The nanobody covered a patch of strands and loops on a FAS1-like dehydratase domain-containing protein from Chloroflexota. That surface mixed leucines, an isoleucine and a tyrosine with a serine, acidic side chains and lysines.

Target sequence: MNIKYAKKELDREYYSGPFLITEKLIAQFKNLNITKNQSSIFDNNVSSAEICNLFMPSLHKPDIKIEFGNLVFFAGQTMDLLSDVSSGDTLTASTKLSNVYSKTGRSGKMVFIEWKIIFKNQKNEYVSKIKESFVRIET

Starting nanobody: EVQLVESGGGVVQPGGSLRLSCVASRIDFSTTPMAWYRQTPGNQRDWLATIQSTGSTNYADSVKGRFTVSRDNAKNTVYLQMNSLRPEDTALYYCRDLVDDYWGQGTLVTVSS

Predicted structure:
């Protein structure tokens, strides 16, 4: 089934950052995760790449002008943690629209939008790769 | 098309060592960051180690100090040296090309007493 959207945006890369990683930011991130993880709260010089989640709202995502759906929900995320992050690192993210597809069930049509995000550090090294999905439905 | 072929898996007793190899073909290996993962039945693939094209390495906490990733760009090969193996290290081990997300078929490591 054909979905109308700005198809020129498919696989086009948009960059965000730089995002400076500080000891304070790492400490704040670890405090947010203290109920899930009891380790490493005393070492604020190094963090897992999960800290990249703090920058997800700041990423540049173009309006792809999808002609479907009046409600949008977060449909999930997968995250590949590829390198630790250190205080003093500067991260850059590339964001691209990687897929738009539909599913139809008894409750109606759903349109899924998938974004791929790659975070790299100042040495152009891979820190994380993230796949993020949203679903549009009509009521 | 890119091919990644893992080898070196086998059966080993707890406390033993194994060295895994992953040979890559049809990629620009010297500029390609590579990673090792493992998977137990019914679970997602777990990241273990990354080796960047710069030679920089990072490890999951579960394997730090026991596993070492290295690369030989002349042989288009990435290695995983696994020491002090434990029964919980039993898994199918995969290498991955981090640029284009190609995966190998996996090599089985069994650690049993």
């Amino acid at each position: 089934m054909n979905i109308k959207y700005a198809k020129k945006e498919l696989d086009r890369e948009y960059y965000s950052g730089p995002f400076l990683i500080t000891e304070k930011l790492i400490a704040q991130f670890k405090n947010l995760n203290i109920t899930k993880n009891q380790s490493s709260i005393f070492d604020n010089n190094v963090s897992s790449a999960e800290i990249c989640n703090l920058f997800m709202p700041s990423l540049h995502k173009p309006d792809i002008k999808i002609e479907f759906g009046n409600l949008v929900f977060f449909a999930g995320q997968t995250m590949d943690l590829l390198s630790d992050v250190s205080s003093g690192d500067t991260l850059t993210a590339s964001t691209k629209l990687s897929n738009v597809y539909s599913k139809t069930g008894r409750s109606g049509k759903m349109v899924f939008i998938e974004w791929k995000i790659i975070f790299k550090n100042q040495k152009n090294e891979y820190v994380s790769k993230i796949k993020e999905s949203f679903v549009r439905i009509e009521t | 098309e890119v091919q990644l072929v893992e080898s070196g898996g086998g059966v080993v007793q707890p406390g033993g060592s194994l060295r895994l190899s992953c040979v890559a073909s049809r990629i620009d290996f010297s500029t390609t960051p590579m990673a090792w993962y493992r998977q137990t039945p019914g679970n997602q693939r777990d990241w273990l180690a990354t080796i960047q094209s710069t030679g920089s390495t990072n490890y999951a906490d579960s394997v730090k100090g026991r596993f070492t990733v290295s690369r030989d760009n002349a042989k288009n090969t990435v290695y995983l040296q696994m020491n002090s193996l434990r029964p919980e290290d039993t898994a199918l081990y995969y290498c991955r090309d981090l640029v284009d997300d190609y995966w190998g078929q996996g090599t089985l490591v069994t650690v049993s007493s």

The structures were predicted, and every effect on binding was a computational judgment of the modelled interface, with nothing measured. Each candidate carried one or more swaps in the nanobody and was compared with the reference, the best design up to that point. Numbering runs sequentially along each chain rather than by an antibody scheme.

## Candidate 1: Val99

Swapping valine 99 to isoleucine in CDR3 gave a poorer predicted binder. Valine had only grazed the target's Tyr126 and Lys129. The variant could not be placed reliably, so its contacts offered no explanation.

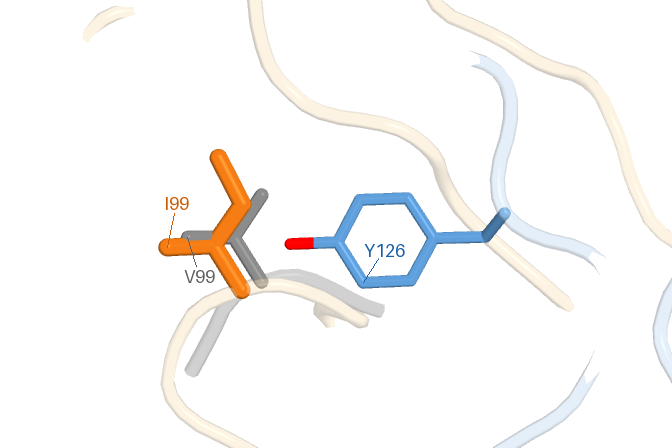
Valine 99 to isoleucine near the target's Tyr126, with the old side chain gray, the new one orange and the target blue. These views use one predicted model apiece and draw its polar contacts as dashes; the text follows the consensus of the predictions, so the two can differ.

## Candidate 2: Thr54 and Leu98

Threonine 54 to serine in CDR2, with leucine 98 to glycine in CDR3, left predicted affinity about the same, and the reference stayed. A hydrogen bond to the target's Glu125 and most of position 98's contacts disappeared. New framework contacts, including a hydrogen bond from Tyr37 to the target's Leu81 backbone, may have compensated.

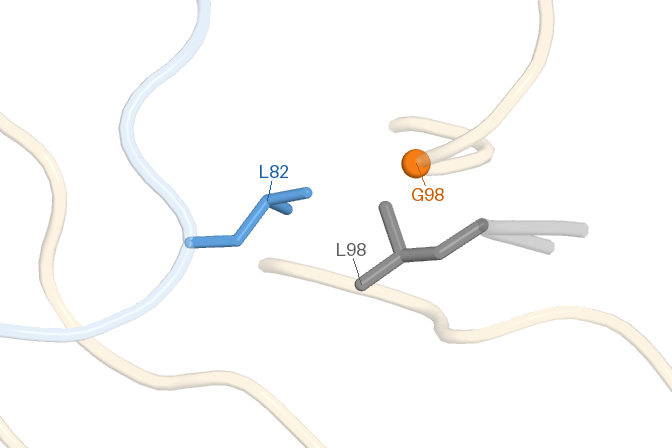
Leucine 98 to glycine beside the target's Leu82.

## Candidate 3: Pro33

Proline 33 to phenylalanine in CDR1 was expected to reduce affinity sharply. Proline had rested against the target's Tyr126, and no dependable binding arrangement emerged for the variant. The larger ring may not have fitted.

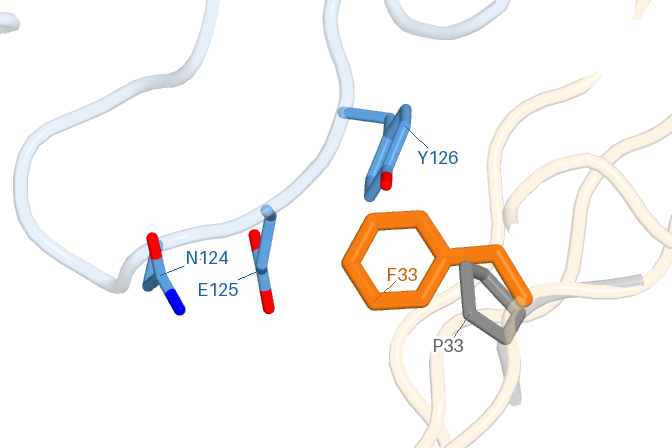
Proline 33 to phenylalanine, overlaid on the reference pose, with the target's Asn124, Glu125 and Tyr126.

## Candidate 4: Val99 and Asp101

Pairing valine 99 to isoleucine with aspartate 101 to asparagine made a far poorer predicted binder. CDR3's Asp101 had formed a salt bridge with the target's Lys129, which neutral asparagine cannot do. That plausibly added to the cost of Ile99, though the variant's placement was uncertain.

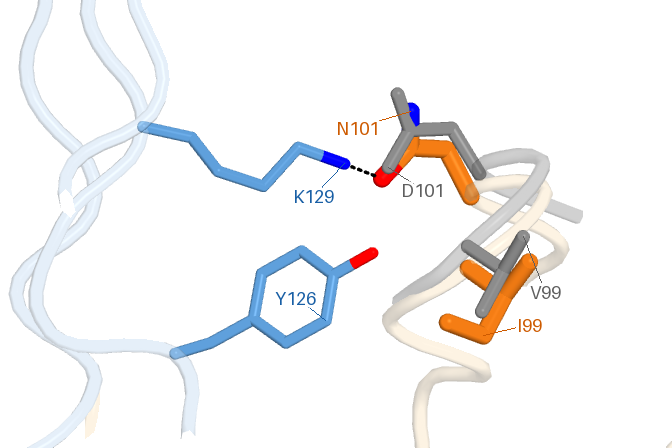
Aspartate 101 to asparagine and valine 99 to isoleucine, with the target's Tyr126 and Lys129.

## Candidate 5: Asn58, Leu98 and Val99

Together, asparagine 58 to tryptophan, leucine 98 to isoleucine and valine 99 to isoleucine were expected to enhance affinity, and this candidate became the reference. In CDR2, Trp58 gave up a hydrogen bond to the target's Ser83 but spread its broad ring across Ser83 and Asp84. Ile98 kept leucine's contacts with the target's Leu82 and Lys129 and also reached Asp80.

Ile99 now nestled against the target's Ile118 and Tyr126, with its backbone hydrogen-bonded to Lys116. That lysine also gained a salt bridge from the nanobody's Asp100, while the target's Leu82 exchanged some of its partners. No single swap could take the credit, and since Ile99 had fared poorly alone, its effect apparently depended on its company.

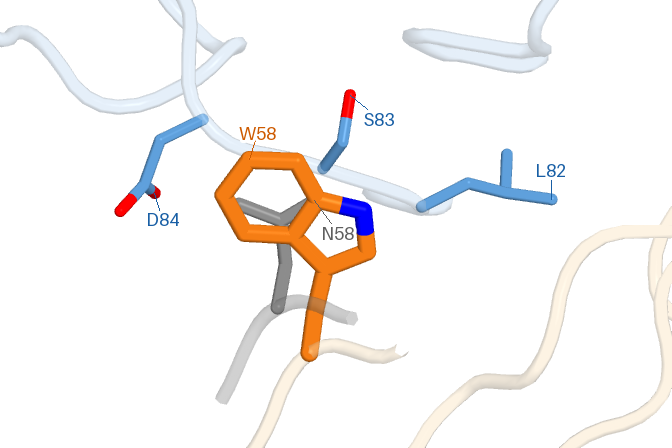
Asparagine 58 to tryptophan beside the target's Leu82, Ser83 and Asp84.

## Candidate 6: Ile98 and Asp101

With isoleucine 98 to methionine and aspartate 101 to glutamate, predicted affinity fell steeply. Ile98 had lain against the target's Asp80 and Leu82, and Asp101 had bridged to the target's Lys129 and Lys131. Both swaps kept the general chemistry but lengthened the side chain, suggesting a problem of fit, although no trustworthy pose confirmed it.

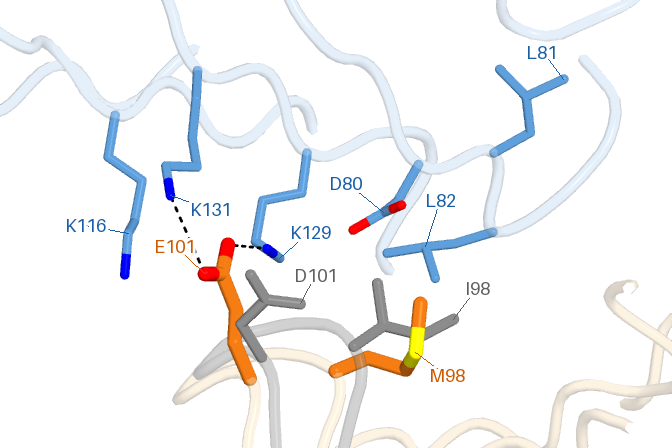
Isoleucine 98 to methionine and aspartate 101 to glutamate, with the target's Asp80, Leu82, Lys129 and Lys131.

## Candidate 7: Arg96

Arginine 96 to tyrosine in CDR3 produced a poorer predicted binder. Arginine had formed a salt bridge with the target's Asp80, despite the like charge of Lys129 nearby. Tyrosine hydrogen-bonded to that lysine instead, which seemingly did not repay the lost bridge or the contacts that CDR2 shed with the target's Glu125 and Tyr126.

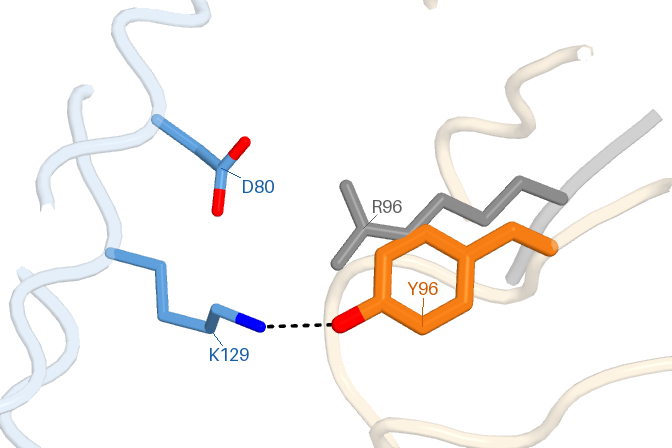
Arginine 96 to tyrosine near the target's Asp80 and Lys129.

## Candidate 8: Ser56

Serine 56 to threonine in CDR2 made a better predicted binder and was carried forward. The hydroxyl still hydrogen-bonded to the target's Glu125, and the side chain now also pressed against it. Threonine's extra methyl group probably made the fit snugger.

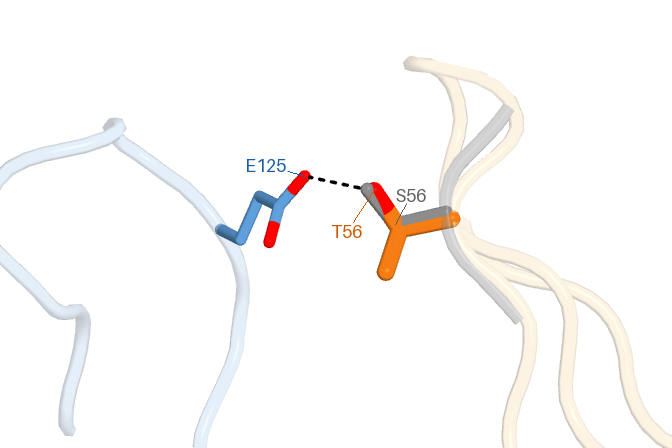
Serine 56 to threonine beside the target's Glu125.

## Candidate 9: Arg96

Changing arginine 96 to glycine was expected to reduce affinity. The salt bridge to the target's Asp80 vanished, and no lasting contact replaced it. As with tyrosine, the bridge appeared to be worth more than relief from repulsion by the target's Lys129.

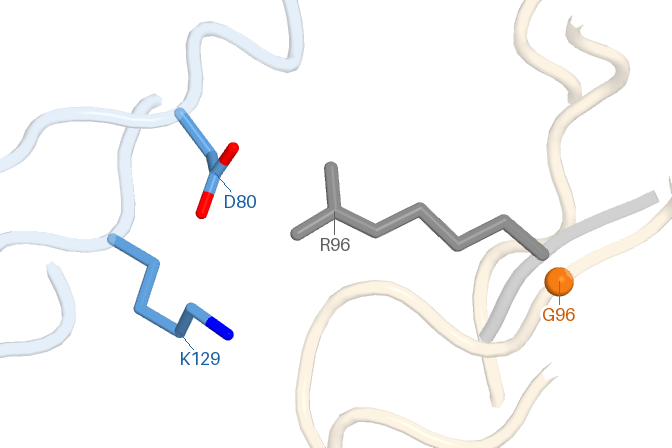
Arginine 96 to glycine near the target's Asp80 and Lys129.

## Candidate 10: Pro33

Proline 33 to tryptophan yielded a much poorer predicted binder. Proline had by now been touching both Leu82 and Tyr126 on the target. Like phenylalanine, tryptophan left the complex without a reliable pose, which suggested too little room for an aromatic ring.

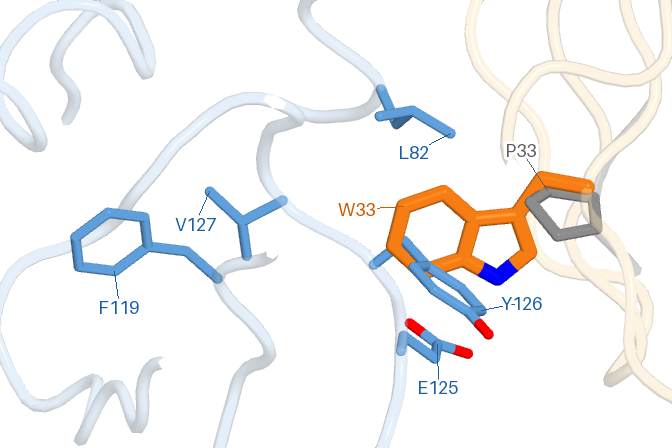
Proline 33 to tryptophan, overlaid on the reference pose, with target residues including Leu82, Glu125 and Tyr126.

## Candidate 11: Thr50, Arg96 and Ile98

Combining threonine 50 to methionine, arginine 96 to lysine and isoleucine 98 to serine was expected to reduce affinity greatly. In CDR2, Met50 made firmer contact with the target's Leu82. However, Lys96 did not reproduce arginine's salt bridge despite sharing its charge, and Ser98 no longer lay against the target's Asp80 and Leu82. The nanobody's Pro33 and Trp58 also lost touch with that leucine.

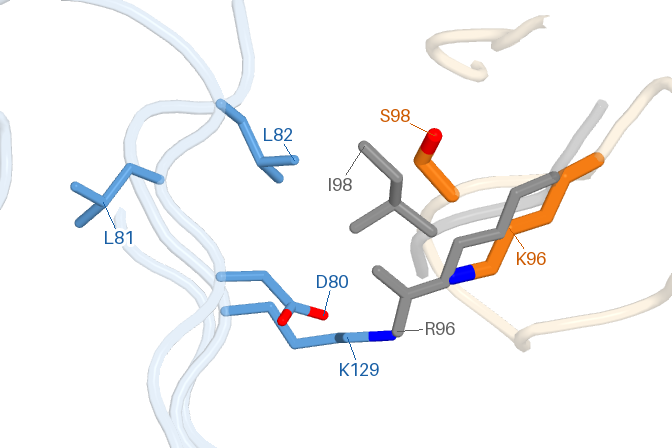
Isoleucine 98 to serine and arginine 96 to lysine, with the target's Asp80, Leu81, Leu82 and Lys129.

## Candidate 12: Ile98

On its own, isoleucine 98 to serine gave a far poorer predicted binder. The backbone hydrogen bond to the target's Lys129 survived, but packing against Asp80 and Leu82 was lost, as was the contact between that leucine and the nanobody's Pro33. This reference seemed to need nonpolar bulk here, although glycine had been tolerated in candidate 2, where other contacts shifted.

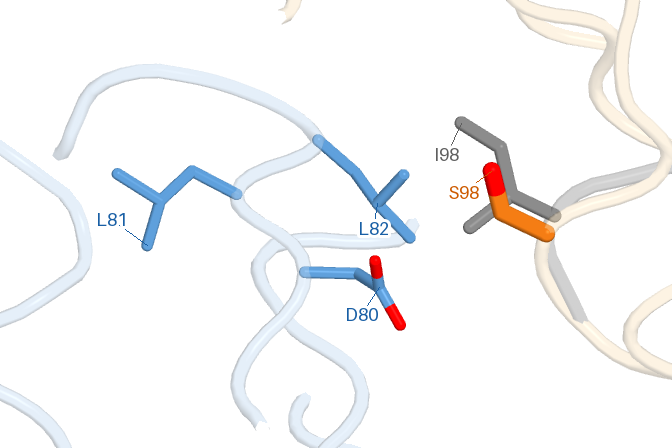
Isoleucine 98 to serine beside the target's Asp80, Leu81 and Leu82.

## Candidate 13: Thr56

Threonine 56 to lysine sharply lowered predicted affinity. A positive charge near the target's Glu125 might look attractive, yet lysine only brushed it and formed no salt bridge. Threonine's hydrogen bond and packing were gone, and the nanobody's Gln52 and Thr54 also lost contacts with that glutamate.

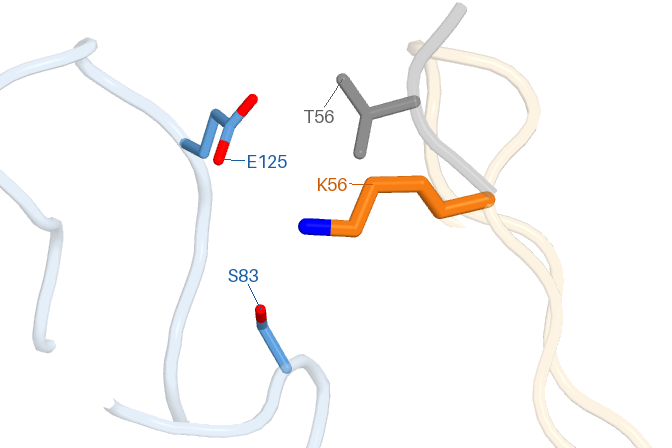
Threonine 56 to lysine near the target's Ser83 and Glu125.

## Candidate 14: Thr54 and Asp100

The candidate with threonine 54 to valine and aspartate 100 to lysine was a much poorer predicted binder. Valine resembled threonine in shape but lacked the hydroxyl that had bonded to the target's Glu125. In CDR3, the charge reversal removed the salt bridge to the target's Lys116. Either loss could have contributed.

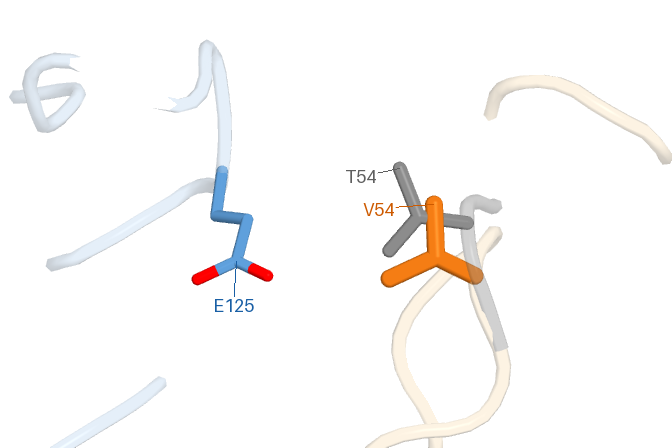
Threonine 54 to valine beside the target's Glu125.

## Candidate 15: Thr31

Threonine 31 to glutamate in CDR1 left expected affinity essentially unchanged and was not kept. Both side chains merely skimmed the target's Tyr126, so there was probably little to gain or lose.

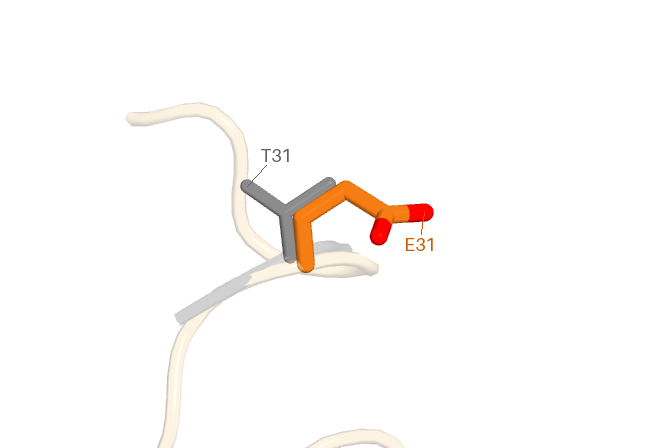
Threonine 31 to glutamate, with no target residue close enough to draw.

## Candidate 16: Thr54

Swapping threonine 54 to asparagine was expected to reduce affinity greatly. Asparagine kept a hydrogen bond to the target's Glu125 but stopped packing against it, and the nanobody's Trp58 lost contact with the target's Leu81. Given serine's acceptance in candidate 2, a short hydroxyl side chain may suit this spot, though the contacts only partly explained so large a drop.

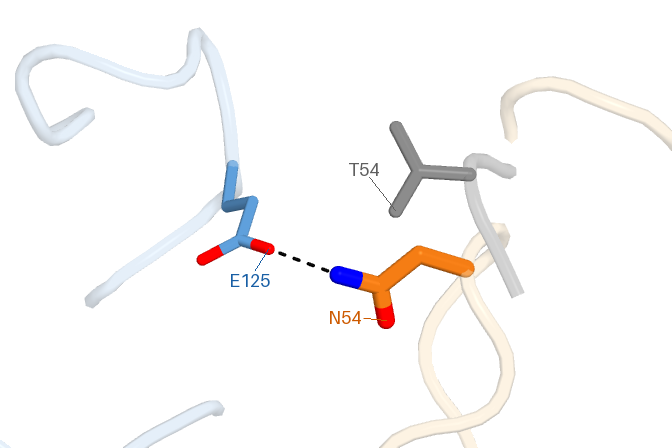
Threonine 54 to asparagine beside the target's Glu125.

## Candidate 17: Thr50 and Ile98

Threonine 50 to valine, together with isoleucine 98 to valine, gave a better predicted binder that became the reference. Val50 settled against the target's Leu82, which threonine had hardly reached, while Val98 retained all of isoleucine's contacts. Better nonpolar cover for that leucine was a plausible reason, but neither swap was tested alone.

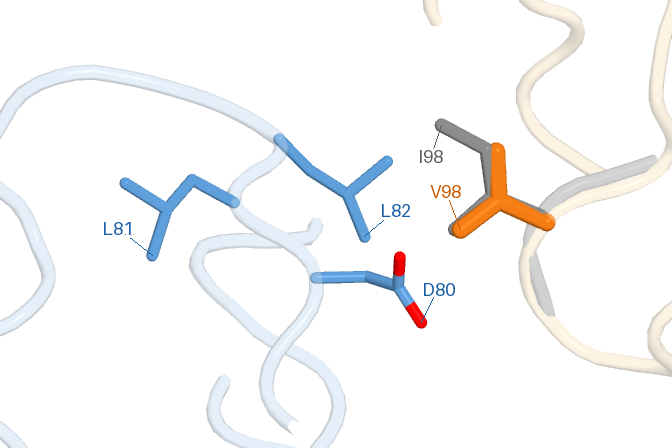
Isoleucine 98 to valine beside the target's Asp80, Leu81 and Leu82.

## What this target wants

Candidate 17 was the best design overall, a far better predicted binder than the start, with a confidently modelled interface. It carried Val50, Thr56, Trp58, Val98 and Ile99.

Final nanobody: EVQLVESGGGVVQPGGSLRLSCVASRIDFSTTPMAWYRQTPGNQRDWLAVIQSTGTTWYADSVKGRFTVSRDNAKNTVYLQMNSLRPEDTALYYCRDVIDDYWGQGTLVTVSS

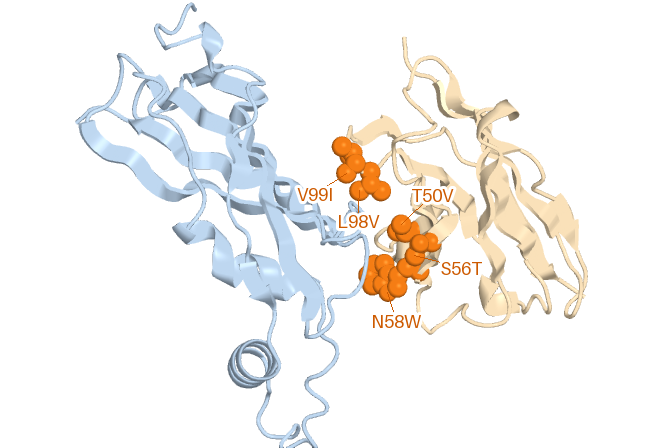
The final complex, with the target pale blue, the nanobody pale orange and side chains differing from the start as orange spheres.

The predictions favored compact, nonpolar side chains around the target's Leu82, supplied by the nanobody's Pro33, Val50 and Val98. Trp58 covered the target from Leu81 to Asp84, and Ile99 met the target's Ile118 and Tyr126, although these two were favored only as part of a combination.

Around that core, the target's Glu125 was best served by threonines at nanobody positions 54 and 56, with Gln52 alongside. CDR3 supplied complementary charges: Arg96 for the target's Asp80, Asp100 for its Lys116, and Asp101 for its Lys129 and Lys131.

In the nanobody, the predictions argued against aromatic rings at 33, asparagine at 54, lysine at 56, serine at 98 and giving up Arg96. Changes to Asp100 or Asp101 also fared poorly, though they were only tried alongside other swaps.